# Study Guide: A Minibinder Against a RelE/ParE Family Toxin

The target is a type II toxin-antitoxin system RelE/ParE family toxin from Lysobacter.

Target sequence: MIRFAPRAVADLEALHAYLSRHAGYVRADHELASLVDWCGSFSIFPHRGTLRDDVLPGLRVAHHRERTAVALRVDEAHARVAILAVYPRGRDVDAALQTIGA

Starting binder, the first working design: EEEEYDFEFELSEEEKEKLYKEIIALFSALRKSGSPEKFEVDFGFNDDNNIRISIKVDTKGDDKKELEKFMEKLKKLQ

Structure prediction before any mutation:
Amino acid sequence: MIRFAPRAVADLEALHAYLSRHAGYVRADHELASLVDWCGSFSIFPHRGTLRDDVLPGLRVAHHRERTAVALRVDEAHARVAILAVYPRGRDVDAALQTIGA
Amino acid sequence: EEEEYDFEFELSEEEKEKLYKEIIALFSALRKSGSPEKFEVDFGFNDDNNIRISIKVDTKGDDKKELEKFMEKLKKLQ
């Protein structure tokens, strides 16, 4: 099972709003659905992405279609993946990750 | 007061897209209500492309209303 943290929900809303303004609602809905569906795949394949234990124990960063980064953390004891944040294309992910541990 | 809801859906790709849009719309509505006290949405896939969704929420005020709207839309999917 996966879970979206409140921060990740806010990030998804902002991404959808951005895409709606620049590509229209139909494309924005499709891109959002593609991203959410991909996040769901972590319920099956939870250990994908680059491990960033230097930021937070168990933190991983994965990229959807080379455009959107997702920060996640695996709770192996509960077979759960927490989606912690979503970073749009062009974001300095290393800098953005510093706010997750705060 | 907390309530817990569990769903399992067998959905086509088109139906999944609609479900994901409704899930995000629910989160947006709950955030706009000012303070989603506690809400947790878990979802995942099983072997047959079935989606499982678990919702746990403190249902006071506007949160309960928006959750009820979401539930009605889910019933229409299957």

Every structure and every binding outcome below is computed, resting on a modelled interface and its score, not on a measurement.

## Helix 1 and the target's His30 and Ala33

Mutant 1. Good or bad for binding: isoleucine in place of Glu17 and valine in place of Ala25, both on the binder's helix 1?

Result: Neither good nor bad, by prediction; the working design stays as it was. Glu17 hydrogen-bonds to the target's His30 and packs against its Ala33. Ile17 loses that hydrogen bond but keeps Ala33 and adds packing on Asp29. Position 25 has no steady target contact with either residue. The extra packing perhaps offsets the lost hydrogen bond.

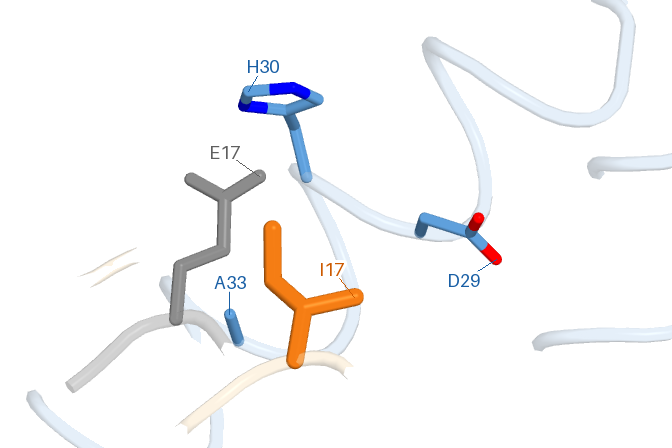
Isoleucine in place of Glu17 (old side chain gray, new one orange), with the target's Asp29, His30 and Ala33 in blue. Throughout, dashed lines are the polar contacts of just the one model drawn; a bond that most other predictions lack is treated as absent in the text.

Mutant 2. Would aspartate in place of Glu17, isoleucine in place of Phe27 (both helix 1) and histidine in place of Arg52 (strand 3) likely compromise the hold of the binder on the target?

Result: Yes, a weaker hold is predicted, and the working design is kept. Asp17 loses both contacts of Glu17 and sits near the target's Asp37, a like charge. Ile27 keeps Phe27's packing on Val9 and adds Glu13, while His52 swaps packing on Met1 for a hydrogen bond to Arg3. The pose also shifts, and Ser28 loses its hydrogen bond to Glu13. Repulsion between the two aspartates may contribute, but the three substitutions are not separated.

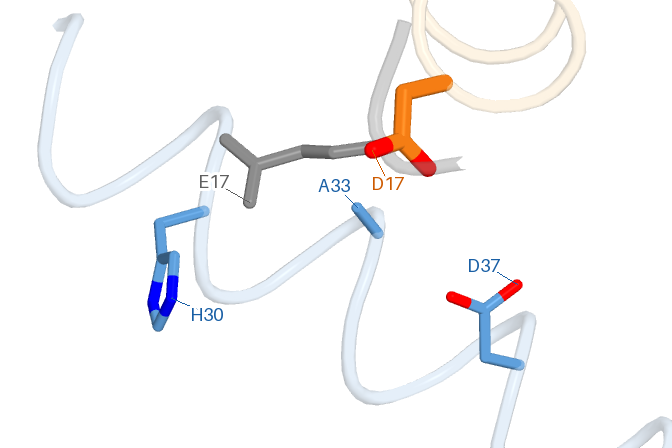
Aspartate in place of Glu17, with the target's His30, Ala33 and Asp37.

## Strand 2 along the target's edge

Mutant 3. Is the set of tryptophan in place of Phe43, tyrosine in place of Phe45 (both strand 2) and methionine in place of Arg52 (strand 3) harmful or helpful?

Result: Harmful, apparently, in the model; the working design does not change. Trp43 keeps every contact of Phe43: backbone pairing with the target's Ile2 and packing on Ile2, Phe4, Val36 and Gly40. Tyr45 gains a hydrogen bond to Asp37 but, of Phe45's packing on Asp37, Gly40, Ser41 and Ile44, keeps only Gly40. Met52 makes only slight contact with Met1. The thinner packing at 45 is one plausible cost.

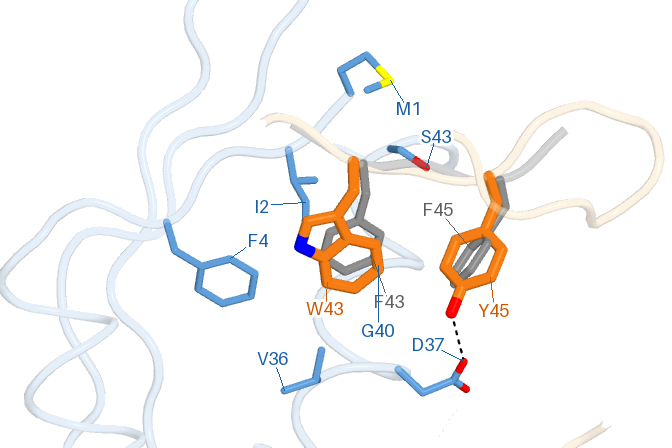
Tryptophan in place of Phe43 and tyrosine in place of Phe45, with the target's Met1, Ile2, Phe4, Val36, Asp37, Gly40 and Ser43.

Mutant 4. Quick sanity check on aspartate in place of Ile24 (helix 1) with tyrosine in place of both Asp42 and Phe43 (strand 2): gain, loss, or wash?

Result: Loss, and a large one by prediction; the working design stands. The model finds no reliable placement for this mutant, so its new contacts cannot be read. At stake are Ile24's packing on the target's Leu32 and Val36, Asp42's salt bridge with Arg3, and Phe43's place along Ile2. A charged aspartate is probably a poor match for the greasy surroundings of position 24, though its share of the loss is unknown.

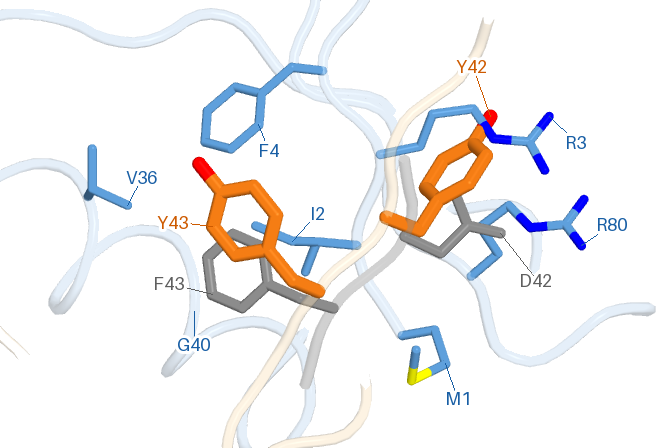
Tyrosine in place of Phe43 and of Asp42, laid onto the earlier design's pose, with the target's Met1, Ile2, Arg3, Phe4, Val36, Gly40 and Arg80.

Mutant 5. Good or bad for binding: alanine in place of Tyr20 (helix 1), tryptophan in place of Phe43 (strand 2) and threonine in place of Arg52 (strand 3)?

Result: Bad, with a large predicted drop; the working design remains. Tyr20 packs on the target's Ala33, Val36 and Asp37 and hydrogen-bonds to Asp37. Ala20 still reaches Ala33 and Val36 but loses Asp37 altogether. Trp43 again keeps Phe43's contacts, and Thr52 has little to do with Met1. Alanine's small, nonpolar side chain cannot replace the hydrogen bond, which may explain part of the drop.

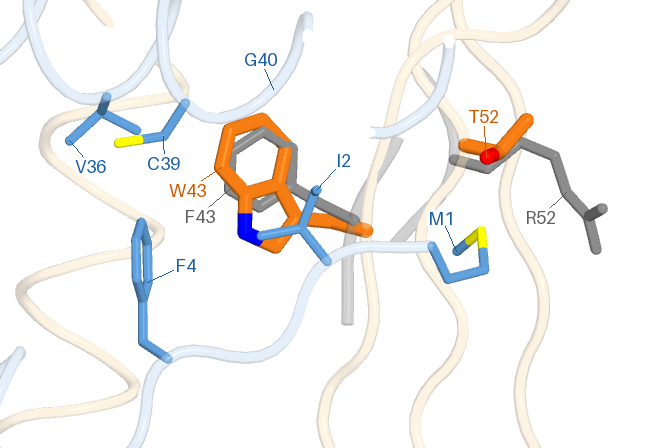
Tryptophan in place of Phe43 and threonine in place of Arg52, with the target's Met1, Ile2, Phe4, Val36, Cys39 and Gly40.

Mutant 6. Would alanine in place of Glu40 and leucine in place of Phe45, both on strand 2, likely compromise the hold of the binder on the target?

Result: Yes, the hold is expected to weaken, so the working design is retained. Glu40 forms a salt bridge with the target's Arg3; Ala40 still packs there but has no charge to offer. Leu45 keeps packing on Gly40 and Ile44 and the backbone hydrogen bond to Ser43, but loses Asp37 and Ser41. The missing salt bridge and the reduced packing are both candidates, and nothing here separates them.

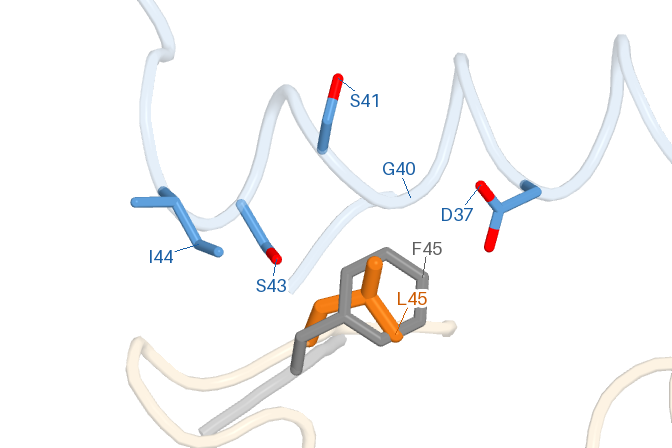
Leucine in place of Phe45, with the target's Asp37, Gly40, Ser41, Ser43 and Ile44.

## Helix 1 between positions 20 and 27

Mutant 7. Is serine in place of Tyr20 with isoleucine in place of Phe27, both on helix 1, harmful or helpful?

Result: Harmful, apparently, and by a wide predicted margin; the working design is unchanged. No trustworthy pose emerges, so the new contacts stay unknown. Before the change, Tyr20 holds the target's Ala33, Val36 and Asp37, and Phe27 packs on Val9. Serine is much smaller than tyrosine and probably cannot fill the same space.

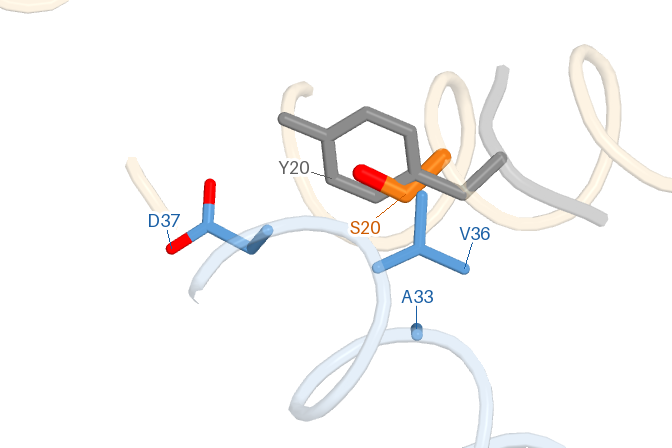
Serine in place of Tyr20, with the target's Ala33, Val36 and Asp37.

Mutant 8. Quick sanity check on arginine in place of Ile24 (helix 1), glutamate in place of Asp42 and tryptophan in place of Phe45 (both strand 2): gain, loss, or wash?

Result: Loss, by prediction; the working design carries on. Arg24 gains a salt bridge with the target's Asp29 and packing on His16, keeps Leu32 and gives up Val36. Glu42 still packs on Arg3 but loses the salt bridge and Met1. Trp45 keeps Ile44 and the backbone hydrogen bond to Ser43, but not Asp37, Gly40 or Ser41. The new salt bridge seemingly does not repay the contacts lost across the set.

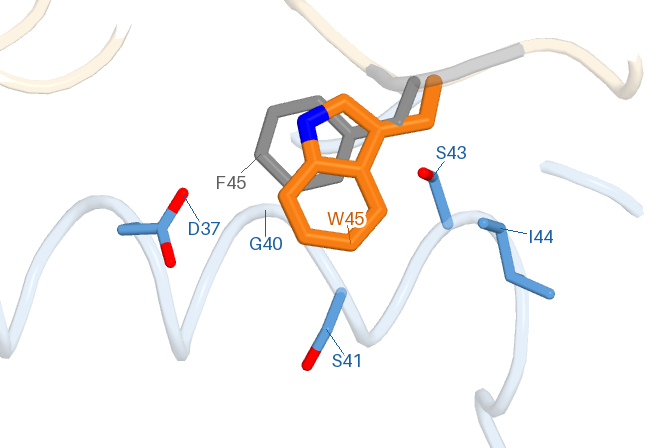
Tryptophan in place of Phe45, with the target's Asp37, Gly40, Ser41, Ser43 and Ile44.

Mutant 9. Good or bad for binding: glycine in place of Ile24 (helix 1) and tyrosine in place of Phe45 (strand 2)?

Result: Bad, and severely so in the prediction; the working design holds its place. The model cannot settle on a pose. Ile24 starts out packed on the target's Leu32 and Val36, and glycine has no side chain to do that job, a likely part of the problem. Tyr45 also features in Mutant 3, where the decline is smaller.

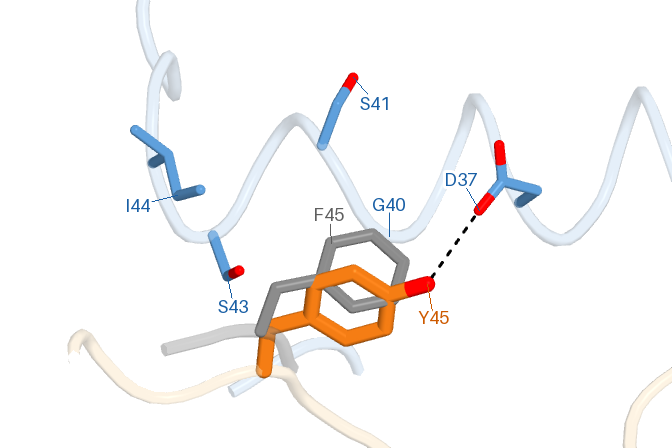
Tyrosine in place of Phe45, with the target's Asp37, Gly40, Ser41, Ser43 and Ile44.

Mutant 10. Would arginine in place of Lys21 and valine in place of Phe27, both on helix 1, likely compromise the hold of the binder on the target?

Result: Unlikely; the hold is predicted to tighten, and this mutant, with Arg21 and Val27, becomes the working design. Arg21 keeps Lys21's packing and salt bridge with the target's Asp29. Val27 packs on Glu13 instead of Val9. The pose shifts: Ile24 now packs on Leu12, Glu13, His16 and Leu32. On strand 2, Phe43 now pairs with Phe4 and packs on Phe4, Val9, Leu12 and Val36, while Phe45 pairs with Ile2. The better burial of Ile24 and Phe43 may matter, but the contacts do not show which substitution brings it about.

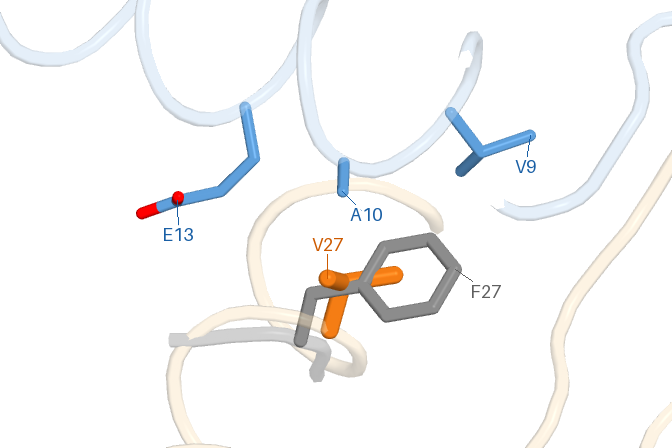
Valine in place of Phe27, the old binder laid onto the new pose, with the target's Val9, Ala10 and Glu13.

## Helix 1 and the strands in the shifted pose

Mutant 11. Is phenylalanine in place of Ile23 (helix 1), with leucine in place of Phe45 (strand 2) and glutamate in place of Arg52 (strand 3), harmful or helpful?

Result: Neither, apparently; the prediction is about level and the working design stays. Phe23 packs on the target's Phe4, where Ile23 only grazes Val9. Leu45 gives up Ile2, Phe4 and Val36, pairing instead with Gly40 and packing on Gly40 and Ser41. Glu52 packs on Met1, whereas Arg52 sits near the like-charged Arg3. The pose moves again, and gains and losses perhaps cancel.

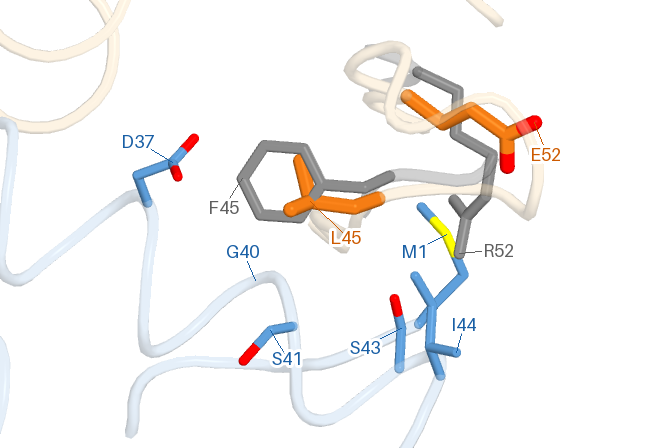
Leucine in place of Phe45 and glutamate in place of Arg52, the old binder laid onto the new pose, with the target's Met1, Asp37, Gly40, Ser41, Ser43 and Ile44.

Mutant 12. Quick sanity check on aspartate in place of Glu17 and serine in place of Val27, both on helix 1: gain, loss, or wash?

Result: Loss, and a large predicted one; the working design is kept. Asp17 still packs on the target's Ala33 but comes close to Asp37, its own charge. Ser27 exchanges packing on Glu13 for a hydrogen bond to it. Like-charge repulsion may contribute, yet these modest changes do not fully explain so big a drop.

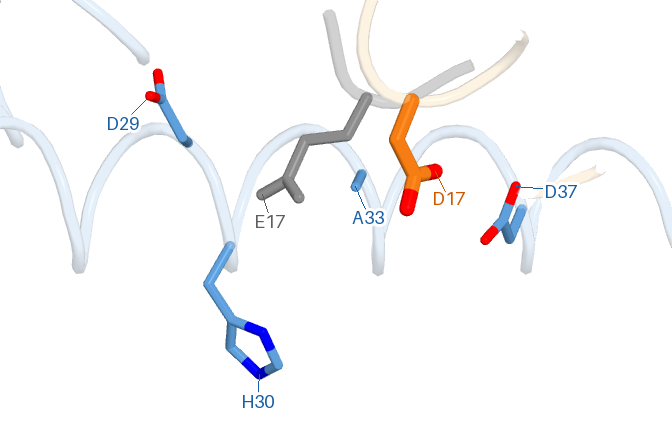
Aspartate in place of Glu17, with the target's Asp29, His30, Ala33 and Asp37.

Mutant 13. Good or bad for binding: threonine in place of Val41, tyrosine in place of Phe43 (both strand 2) and leucine in place of Arg52 (strand 3)?

Result: Bad, by a large predicted margin; the working design survives. The pose is too uncertain to read. Val41 has only light contact with the target's Pro6 and Val9, so Phe43, packed among Phe4, Val9, Leu12 and Val36, has more to lose. Tyrosine's polar hydroxyl may sit badly in that greasy setting.

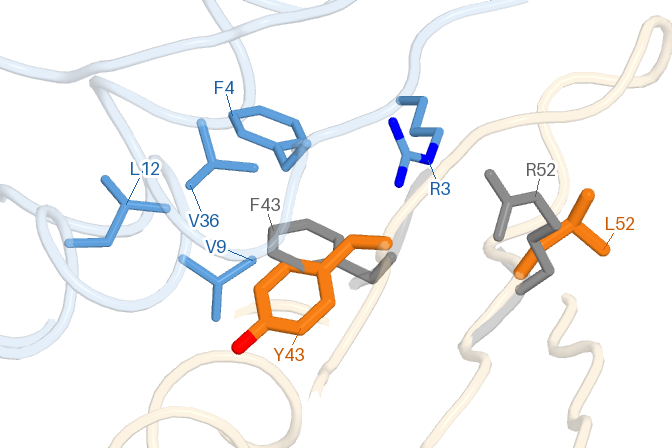
Tyrosine in place of Phe43 and leucine in place of Arg52, laid onto the earlier design's pose, with the target's Arg3, Phe4, Val9, Leu12 and Val36.

Mutant 14. Would aspartate in place of Glu17 and tyrosine in place of Ile23, both on helix 1, likely compromise the hold of the binder on the target?

Result: Unlikely; the predicted hold stays about the same, and so does the working design. Here Asp17 hydrogen-bonds to the target's His30 and packs on His30 and Ala33. Tyr23 packs on Phe4 and Val36. The pose shifts, giving Arg21 a salt bridge with Glu13 but costing Ile24 its contact with His16. Asp17 is not flagged near Asp37 this time, which may be why it is tolerated.

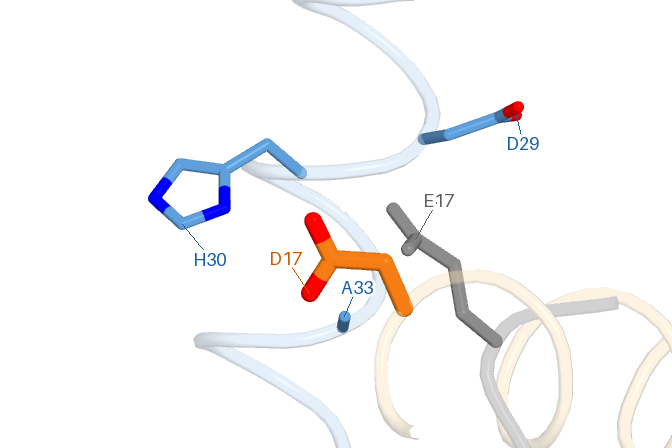
Aspartate in place of Glu17, with the target's Asp29, His30 and Ala33.

Mutant 15. Is methionine in place of Phe43, with tryptophan in place of Phe45 (both strand 2) and phenylalanine in place of Arg52 (strand 3), harmful or helpful?

Result: Harmful, apparently, as modelled; the working design is not replaced. Met43 keeps its pairing with the target's Phe4 and packing there, but loses Val9, Leu12 and Val36. Trp45 loses only Gly40, and Phe52 packs on Met1 and Arg3. Tyr20 also drops Leu32, Ala33 and its hydrogen bond to Asp37. The lost packing around 43 and 20 probably outweighs what Phe52 adds.

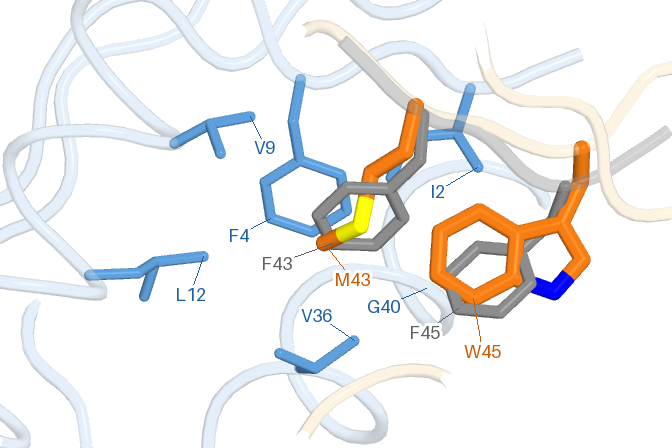
Methionine in place of Phe43 and tryptophan in place of Phe45, with the target's Ile2, Phe4, Val9, Leu12, Val36 and Gly40.

Mutant 16. Quick sanity check on lysine in place of Ile24 (helix 1) and leucine in place of Phe43 (strand 2): gain, loss, or wash?

Result: Loss, a large one by prediction; the working design stays put. The model gives no dependable pose. Both positions are well packed beforehand, Ile24 on the target's Leu12, Glu13, His16 and Leu32, and Phe43 on Phe4, Val9, Leu12 and Val36. Lysine's charge is a likely misfit beside the leucines, though leucine at 43 may share the blame.

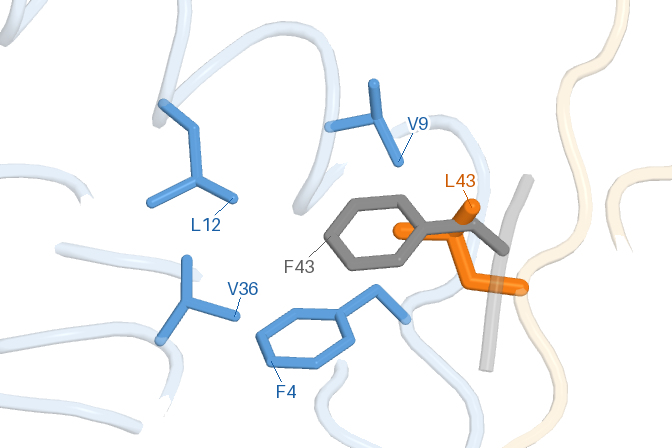
Leucine in place of Phe43, laid onto the earlier design's pose, with the target's Phe4, Val9, Leu12 and Val36.

Mutant 17. Good or bad for binding: arginine in place of Glu17 (helix 1), serine in place of Lys38 (loop) and methionine in place of Phe45 (strand 2)?

Result: Good, by prediction; this mutant becomes the working design, carrying Arg17, Ser38 and Met45 forward. Arg17 keeps packing on the target's Ala33 and adds a salt bridge with Asp37. Position 38 has no steady target contact before or after. Met45 keeps the backbone pairing with Ile2 but packs only on Val36. Placing a positive charge beside Asp37 is the likeliest help, though no mutant tests it alone.

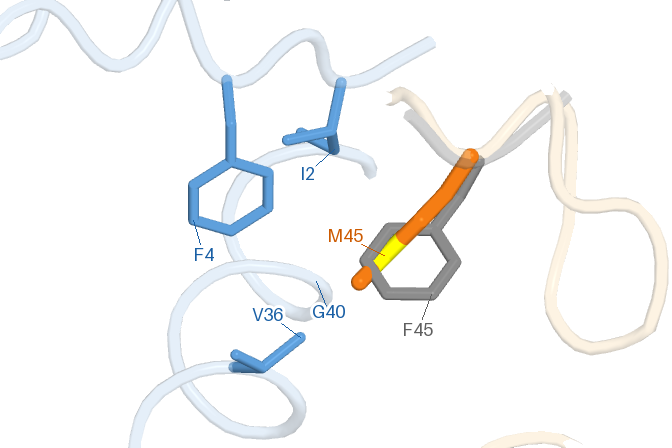
Methionine in place of Phe45, with the target's Ile2, Phe4, Val36 and Gly40.

## The whole interface

The last working design is the best overall, predicted to be far better than the start. It differs by Arg17, Arg21, Val27, Ser38 and Met45.

Final sequence: EEEEYDFEFELSEEEKRKLYREIIALVSALRKSGSPESFEVDFGMNDDNNIRISIKVDTKGDDKKELEKFMEKLKKLQ

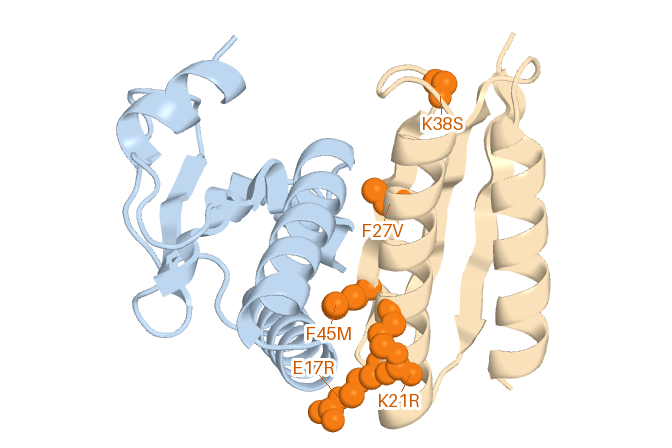
The whole final complex, target pale blue and binder pale orange, with the side chains that differ from the start as orange spheres.

## What this target wants from a binder

The predictions favor a helix that is greasy in the middle and positively charged where it meets the target's acids. Position 21 suits a basic residue facing Asp29. Position 17 seems to welcome arginine beside Asp37; aspartate there fares poorly in the two mutants that bring it near Asp37, but holds level when it bonds to His30 instead.

Position 24 favors isoleucine: aspartate, glycine, arginine and lysine all appear in weaker mutants. Tyrosine looks valuable at 20, since alanine and serine both accompany large losses. Valine at 27 belongs to an improved set, while isoleucine and serine do not. All of these verdicts come from combined substitutions, so each keeps some doubt.

On strand 2, phenylalanine at 43 is the safest choice; tryptophan, tyrosine, leucine and methionine all sit in weaker sets, even where tryptophan keeps the contacts. Position 45 is more permissive: methionine joins a gain and leucine a draw as well as a loss, but tyrosine and tryptophan appear only in losses. An aspartate at 42 gives Arg3 a salt-bridge partner.

Position 52 remains open. Arg52 lies near the like-charged Arg3 in the final model, yet no replacement is tested alone. Above all, the predictions advise against putting charge or empty space at 24, shrinking Tyr20, or setting an acid close to Asp37.